# Reading an Interface: A Nanobody Against a YcaO Domain-Containing Protein

The target is a YcaO domain-containing protein from Nitrobacteraceae; the stretch used here may be one domain of it. The binder is a nanobody, a single antibody domain that reaches its target mainly through three loops, CDR1, CDR2 and CDR3. Every structure and every outcome below is computed; nothing here has been measured in an assay.

Target sequence: MHRAKKNVEELEAIGLQRLRMRPGCRGVSCLTLTLDDDGEWSLVPYGLGSSDGDLIRRAALAVSHQMHDEFDLIADT

Starting nanobody: QVQLVETGGGLVQPGGSLRLSCTASGFNFLLNPMTWYRQAPGKQRELVAVIVVRKGYINYTDSVRGRFTISRDNTKNMVYLQMNSLKPEDTAVYYCNVYMSDSWGQGTQVTVSS

This is the structural model for those sequences.
Amino acid sequence: MHRAKKNVEELEAIGLQRLRMRPGCRGVSCLTLTLDDDGEWSLVPYGLGSSDGDLIRRAALAVSHQMHDEFDLIADT
Amino acid sequence: QVQLVETGGGLVQPGGSLRLSCTASGFNFLLNPMTWYRQAPGKQRELVAVIVVRKGYINYTDSVRGRFTISRDNTKNMVYLQMNSLKPEDTAVYYCNVYMSDSWGQGTQVTVSS
Repeated sequence: MHRAKKNVEELEAIGLQRLRMRPGCRGVSCLTLTLDDDGEWSLVPYGLGSSDGDLIRRAALAVSHQMHDEFDLIADT
Repeated sequence: QVQLVETGGGLVQPGGSLRLSCTASGFNFLLNPMTWYRQAPGKQRELVAVIVVRKGYINYTDSVRGRFTISRDNTKNMVYLQMNSLKPEDTAVYYCNVYMSDSWGQGTQVTVSS
């Protein structure tokens, strides 16, 4: 399966656009790429208020999982 | 695996200062947000400060704003918490953490007492 290569900023921009399309996530403006213990990337929101935080974090995880089928992270350049 | 080591705690009088240090390994320091938490006896662990380096974002819980400063040194893979104007209420074990990680170090004890 061919996956397009994207850098950190590109993945963040794509992910934010997709996240904002999900229910309850229109107001999200702060998304950053992280690495887990295995070195796999995920997109996580930051600067959230408390009321919708769990919904938004779960939606961001779902977006990240979808994007893993489409994109590979290029090591920074 | 993330390994976290906190240092710099100690006993200090009210109004004093301490600088805590955190070394993280097994973790891409430049990409991941870093946090400081603290836990006083019998209380839940609470967020103290967060730094999201790539975004230039720093934030603090209200009770420490203006007194504590989070910072980092990429060349040494270290995160710091400068604590000024310490109060007895700041007494706790302080932990650094990778944002939203379940991996924790031993922490460093800070005791503010006259």

Residues are numbered sequentially along each chain, not by an antibody numbering scheme.

In the starting model, CDR1 lies along a target strand: the binder's Asn28 and Leu31 pack against the target's Leu35, Pro33 packs against Thr34, and Asn32 does the same while its side chain hydrogen-bonds to the backbone of Leu35. CDR2 covers a mixed patch. Its Val52 and Lys55 pack on the target's Thr32 and Tyr46, Tyr57 packs on Tyr46 and Gly47, and Arg54 rests on Val8. Arg54 and Lys55 both form salt bridges with the target's Glu12. From CDR3, Tyr99 packs on Val44.

This design is the first baseline. A variant that is predicted to do better becomes the new baseline; otherwise the baseline stays. Try to answer each question before reading on.

## 1. Positions 55 and 102

Evaluate the effect of K55Y together with D102S on the affinity of the binder for the target.

Prediction: Affinity decreases, by a plain margin, so the baseline stays. In the baseline, Lys55 in CDR2 pairs with the target's Glu12 and packs on Thr32 and Tyr46, while Asp102 in CDR3 has no steady contact. The variant has no dependable modelled pose, so its new contacts cannot be read. Losing the positive charge opposite Glu12 may contribute, but the two replacements are not separated.

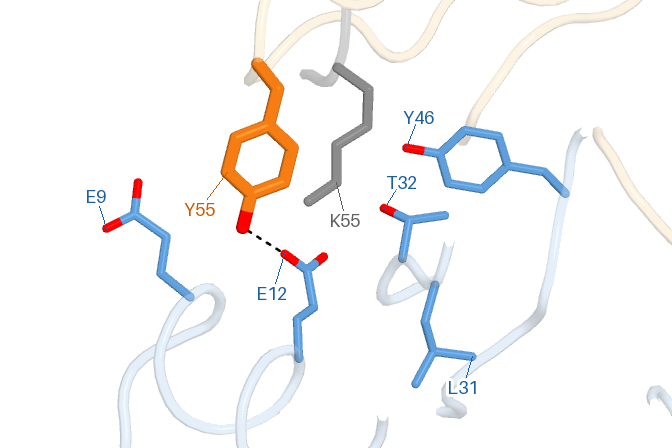
Close-up of K55Y with the target's Glu9, Glu12, Leu31, Thr32 and Tyr46; the old side chain is gray, the new one orange and the target's residues blue. Throughout, dashed lines are the polar contacts of just the one model drawn; the discussion ignores those that don't recur across predictions.

## 2. Positions 30 and 58

Could you be kind and say whether, after L30K and I58T, the binder attaches to the target better than before?

Prediction: No, about as before, and the baseline is kept. Leu30 in CDR1 and Ile58 in CDR2 have no steady target contact, and neither do Lys30 and Thr58. Replacing two greasy side chains with polar ones probably matters little here because neither position takes a direct part in the interface.

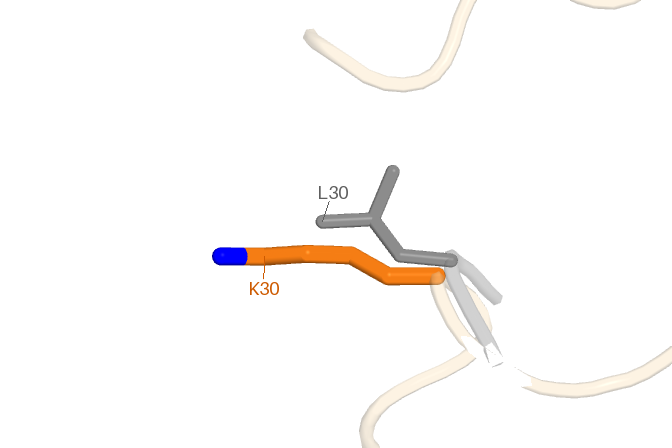
Close-up of L30K, with no target residue close enough to be drawn.

## 3. Positions 32 and 33

Would the variant carrying N32Y and P33S be a stronger or a weaker candidate for binding the target?

Prediction: Stronger, it seems, by a plain margin; Tyr32 and Ser33 are carried forward in the new baseline. Asn32 packed on the target's Thr34 and hydrogen-bonded to the backbone of Leu35. Tyr32 packs on Leu35 instead, and its side chain hydrogen-bonds to the backbone of Asp36. Pro33 only packed on Thr34, whereas Ser33 hydrogen-bonds to it, through its backbone among other contacts. Nearby, the binder's Val2 now reaches the target's Asp37 and Leu31 gains a backbone hydrogen bond to Thr34, though Asn28 loses its packing on Leu35. The added hydrogen bonds likely help, but credit cannot be divided between the two replacements.

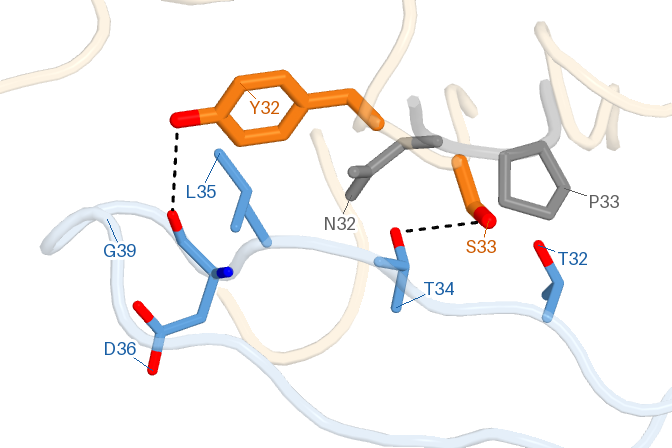
Close-up of N32Y and P33S with the target's Thr32, Thr34, Leu35, Asp36 and Gly39.

## 4. Positions 33 and 57

Does the pair S33R and Y57N leave binding unchanged?

Prediction: No, binding goes down, and by a large margin; the baseline stands. Ser33 is small and hydrogen-bonds to the target's Thr34, while Tyr57 in CDR2 packs on Tyr46 and Gly47. The variant yields no trustworthy pose. Arginine brings bulk and charge to a tight contact, and asparagine gives up an aromatic ring, so either replacement, or both, could be responsible.

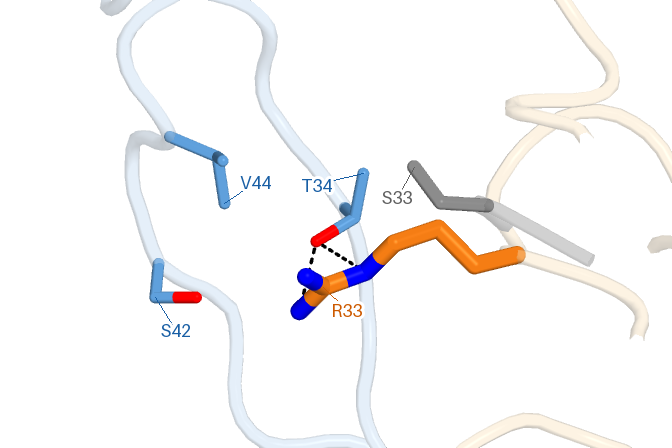
Close-up of S33R with the target's Thr34, Ser42 and Val44.

## 5. Positions 32 and 99

I was wondering whether you might tell me if changing Y32H and Y99R makes this binder a weaker binder of the target.

Prediction: Yes, a much weaker binder, so the baseline is unchanged. Tyr32 packs on the target's Leu35 and hydrogen-bonds to the backbone of Asp36; Tyr99 in CDR3 packs on Val44. No reliable arrangement is modelled for the variant. One plausible reason is that the charged arginine is a poor partner for the greasy Val44, though the histidine may share the blame.

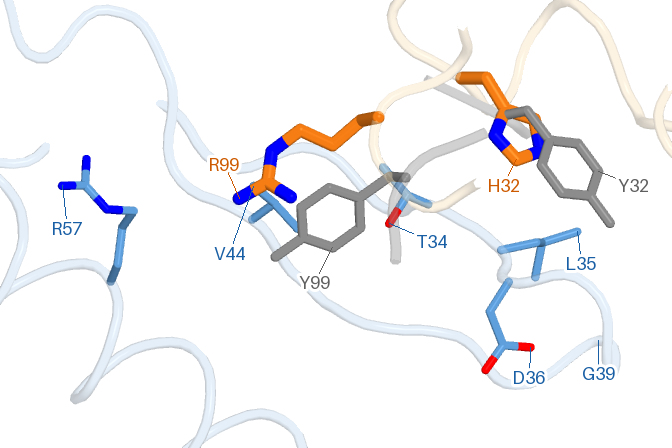
Close-up of Y99R and Y32H with the target's Thr34, Leu35, Asp36, Gly39, Val44 and Arg57.

## 6. Positions 32, 55 and 102

Evaluate the effect of Y32N, K55H and D102S, made together, on the affinity of the binder for the target.

Prediction: Affinity decreases sharply, and the baseline remains. Tyr32 sits on the target's Leu35, Lys55 holds its salt bridge with Glu12, and Asp102 lies near Asp37, another negative charge. Removing Asp102 takes away that unfavorable pairing, yet the variant still has no dependable pose. Histidine carries a positive charge less readily than lysine, which may weaken the tie to Glu12, but three replacements at once leave the cause open.

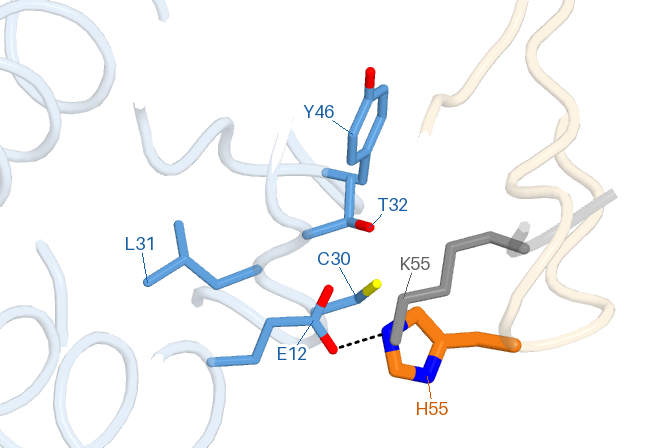
Close-up of K55H with the target's Glu12, Cys30, Leu31, Thr32 and Tyr46.

## 7. Positions 55 and 101

Could you be kind and say whether, after K55R and S101N, the binder attaches to the target better than before?

Prediction: No, it attaches far less well, and the baseline is kept. Lys55 pairs with the target's Glu12 and packs on Thr32 and Tyr46; Ser101 in CDR3 hydrogen-bonds to Asp37 and packs on it. Arginine keeps the positive charge at position 55, so loss of charge cannot be the explanation. With no clear pose for the variant, the contacts do not show whether arginine's larger size or the change at Ser101 matters more.

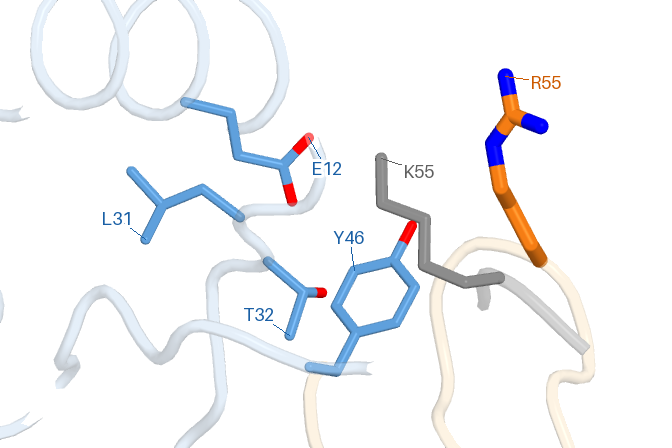
Close-up of K55R, the variant laid onto the earlier design's pose, with the target's Glu12, Leu31, Thr32 and Tyr46.

## 8. Positions 32, 99 and 102

Would the variant with Y32R, Y99K and D102I be a stronger or a weaker candidate for binding the target?

Prediction: Weaker, it seems, and by a wide margin; the baseline does not move. Tyr32 and Tyr99 are the aromatic contacts to the target's Leu35 and Val44, and Asp102 sits near the like-charged Asp37. Both tyrosines give way to positively charged side chains, which probably suit those greasy partners poorly. The variant's own pose is too uncertain to check this, and the replacements are not tested singly.

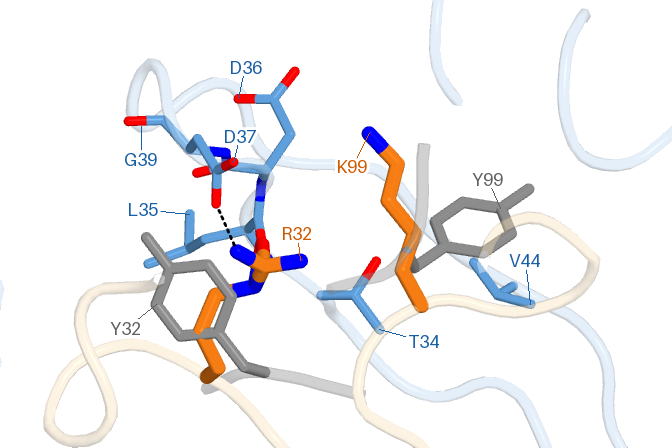
Close-up of Y99K and Y32R with the target's Thr34, Leu35, Asp36, Asp37, Gly39 and Val44.

## 9. Positions 32 and 53

Does the combination of Y32N and V53A leave binding unchanged?

Prediction: No, binding goes down by a large margin, and the baseline stays. Tyr32 packs on the target's Leu35 and hydrogen-bonds to the backbone of Asp36, while Val53 in CDR2 has no steady target contact. That draws attention to position 32, but asparagine was also the starting residue there, in a design that had a modelled interface. The contacts therefore do not fully explain so large a drop.

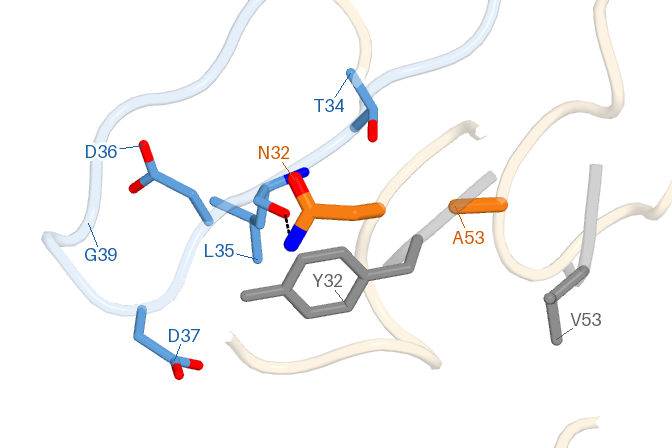
Close-up of Y32N and V53A with the target's Thr34, Leu35, Asp36, Asp37 and Gly39.

## 10. Positions 54, 55 and 101

I was wondering whether you might tell me if the set R54Y, K55L and S101N makes this binder a weaker binder of the target.

Prediction: Yes, a far weaker binder, and the baseline holds. Arg54 forms salt bridges with the target's Glu9 and Glu12, Lys55 forms another with Glu12, and Ser101 contacts Asp37. The first two replacements strip both positive charges from the side of CDR2 that faces the acidic residues, a likely cost. No dependable pose emerges, and S101N may add its own penalty.

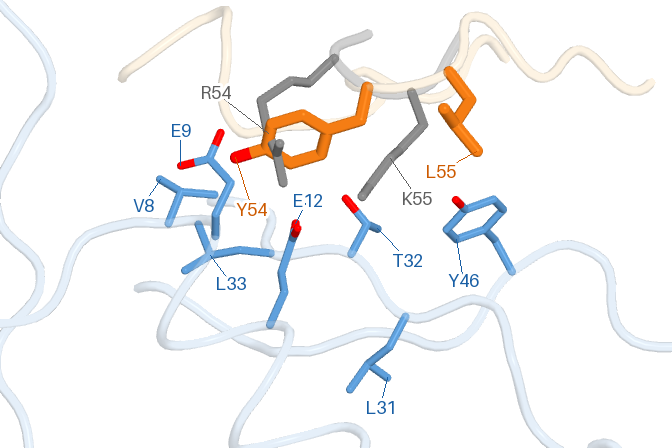
Close-up of R54Y and K55L, the variant laid onto the earlier design's pose, with the target's Val8, Glu9, Glu12, Leu31, Thr32, Leu33 and Tyr46.

## 11. Positions 33 and 55

Evaluate the effect of S33I with K55Y on the affinity of the binder for the target.

Prediction: Affinity increases, by a plain margin, and Ile33 and Tyr55 join the new baseline. Ser33 hydrogen-bonded to the target's Thr34; Ile33 keeps a backbone hydrogen bond there and packs on Thr32, Thr34 and Val44. Lys55 gives up its salt bridge, but Tyr55 hydrogen-bonds to Glu12 and packs on it as well as on Thr32 and Tyr46. Arg54 loses its salt bridge with Glu12 while keeping the one with Glu9, and Asp102 no longer sits close to Asp37. Wider greasy contact probably outweighs the lost charge pairs. K55Y did poorly beside D102S in the first variant, so its value seems to depend on its surroundings.

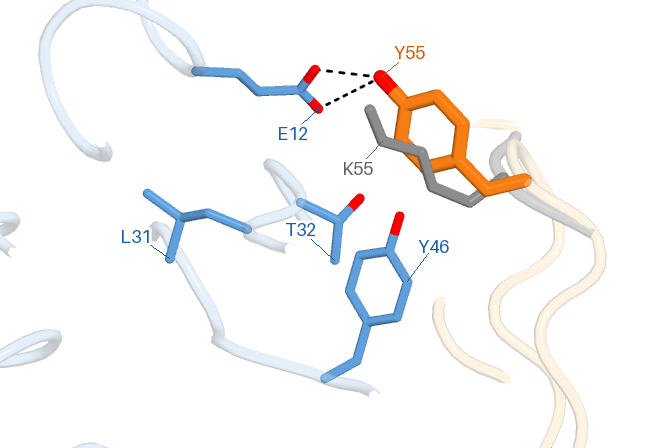
Close-up of K55Y with the target's Glu12, Leu31, Thr32 and Tyr46.

## 12. Positions 31, 55 and 99

Could you be kind and say whether, after L31W, Y55Q and Y99D, the binder attaches to the target better than before?

Prediction: No, it attaches much less well, so the baseline is retained. Leu31 packs on the target's Val8 and Leu35 and shares backbone hydrogen bonds with the strand; Tyr55 covers Glu12, Thr32 and Tyr46; Tyr99 packs on Val44. All three contacts are disturbed at once and no clear pose results. A negative charge facing Val44 is one likely problem, but not one that can be isolated.

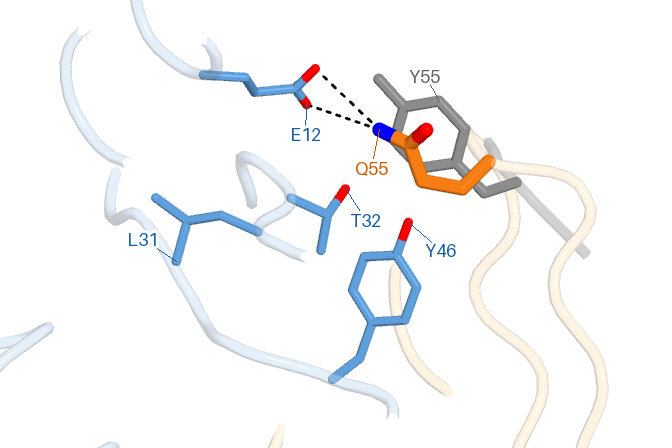
Close-up of Y55Q with the target's Glu12, Leu31, Thr32 and Tyr46.

## 13. Positions 32 and 55

Would the variant bearing Y32D and Y55P be a stronger or a weaker candidate for binding the target?

Prediction: Weaker, it seems, and greatly so; the baseline stays. Tyr32 packs on the target's Leu35, and Tyr55 both hydrogen-bonds to Glu12 and packs around it. Proline has neither an aromatic ring nor a polar group on its side chain, so it probably cannot replace what Tyr55 does. Aspartate next to Leu35 may also hurt, and the absence of a trustworthy pose leaves the balance unknown.

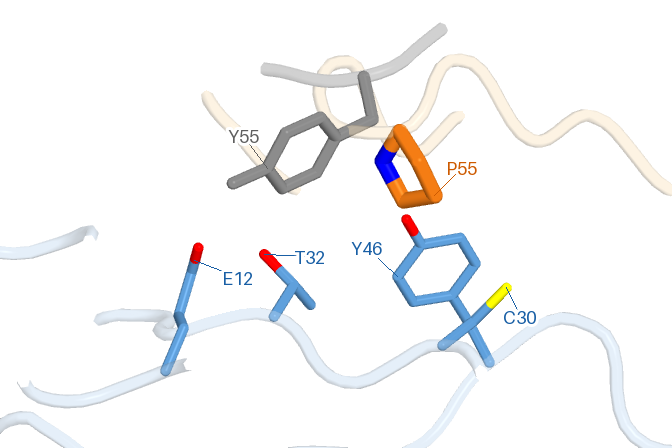
Close-up of Y55P, the variant laid onto the earlier design's pose, with the target's Glu12, Cys30, Thr32 and Tyr46.

## 14. Positions 32 and 54

Does making Y32T and R54P together leave binding unchanged?

Prediction: No, binding goes down, again by a large margin, and the baseline is kept. Tyr32 packs on the target's Leu35; Arg54 packs on Val8 and forms a salt bridge with Glu9. Proline cannot supply the positive charge that Glu9 pairs with, which likely matters. The variant has no dependable pose, and the part played by Y32T is unresolved.

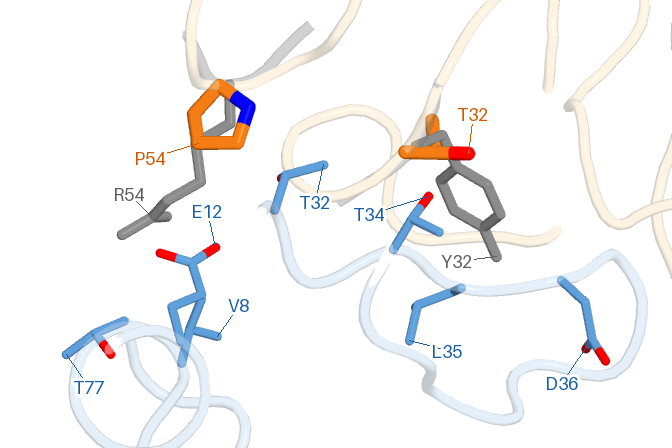
Close-up of R54P and Y32T, the variant laid onto the earlier design's pose, with the target's Val8, Glu12, Thr32, Thr34, Leu35, Asp36 and Thr77.

## 15. Positions 30, 32 and 98

I was wondering whether you might tell me if combining L30K, Y32N and V98P makes this binder a weaker binder of the target.

Prediction: Not weaker; stronger, in fact, by a plain margin. Lys30, Asn32 and Pro98 enter the baseline. Lys30, like Leu30, has no steady target contact. Tyr32 packed on the target's Leu35, while Asn32 makes only faint contact with Leu33, Thr34 and Leu35. Val98 in CDR3 packed on Asp37, and Pro98 does not. Backbone hydrogen bonds from Leu31 and Ile33 to Thr34 disappear, as does Ser101's bond to Asp37. In return, Asn28 packs on Leu35 and Tyr99 on Thr34. This tally does not explain the gain.

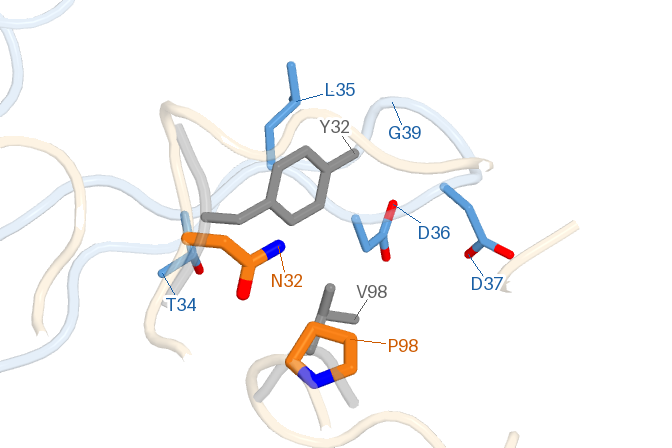
Close-up of Y32N and V98P with the target's Thr34, Leu35, Asp36, Asp37 and Gly39.

## 16. Positions 26 and 57

Evaluate the effect of G26K and Y57I on the affinity of the binder for the target.

Prediction: Affinity decreases by a large margin, and the baseline stands. Gly26 only grazes the target's Asp37, and Lys26 does no more. Tyr57 packs on Tyr46 and Gly47, but Ile57 keeps only Tyr46. Tyr55 also loses its packing on Thr32 and Tyr46, and Tyr99 its packing on Thr34. Isoleucine is greasy but lacks the aromatic ring, which may be why it falls short, although G26K is not excluded.

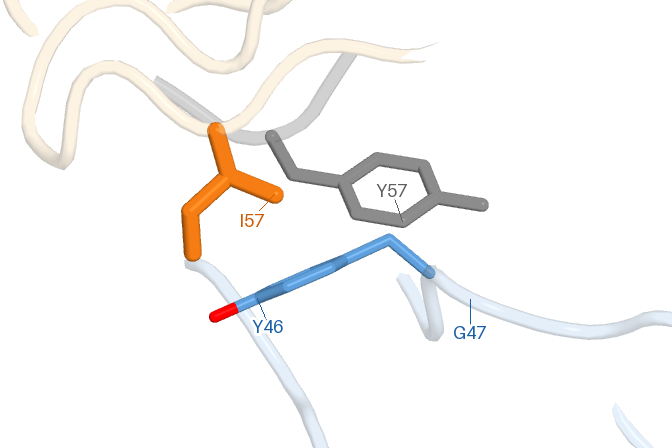
Close-up of Y57I with the target's Tyr46 and Gly47.

## The final design

The best design is the baseline set by variant 15. It differs from the start by L30K, P33I, K55Y and V98P; position 32 is back to its original asparagine. It is predicted to bind far better than the starting design, with a confidently modelled interface.

Final nanobody: QVQLVETGGGLVQPGGSLRLSCTASGFNFKLNIMTWYRQAPGKQRELVAVIVVRYGYINYTDSVRGRFTISRDNTKNMVYLQMNSLKPEDTAVYYCNPYMSDSWGQGTQVTVSS

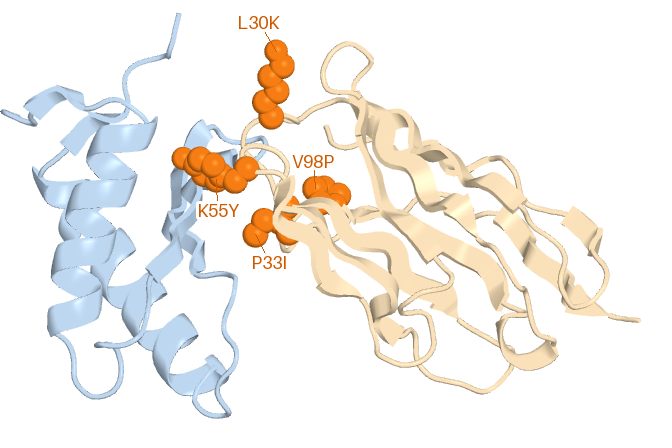
The whole final complex, with the target pale blue, the binder pale orange and the side chains that differ from the start shown as orange spheres.

## What this target wants from a binder

The predictions favor a greasy CDR1 against the target's strand. Leu31 packs on Val8 and Leu35, and at position 33 isoleucine reaches Thr32, Thr34 and Val44. Arginine at 33 appears only in a variant that fails badly.

In CDR2, they favor tyrosine at 55, where it can both pack and hydrogen-bond near Glu12, provided the surroundings suit it. Tyrosine at 57 covers Tyr46 and Gly47, and asparagine and isoleucine both appear there in failing variants. Arginine at 54 suits the acidic side of the site, pairing in the final model with Glu9 and Asp76. Val52 adds packing on Thr32 and Tyr46.

In CDR3, Tyr99 is best left aromatic: arginine, lysine and aspartate there all accompany large predicted losses. These replacements always came with others, so this is a caution and not a proof.

Position 32 resists a simple rule, since tyrosine and asparagine each feature in improved designs and asparagine in failed ones too. The wider lesson is to judge a replacement in its context, and to avoid putting charge against greasy contacts or removing the positive charge that faces the acidic ones without something to take its place.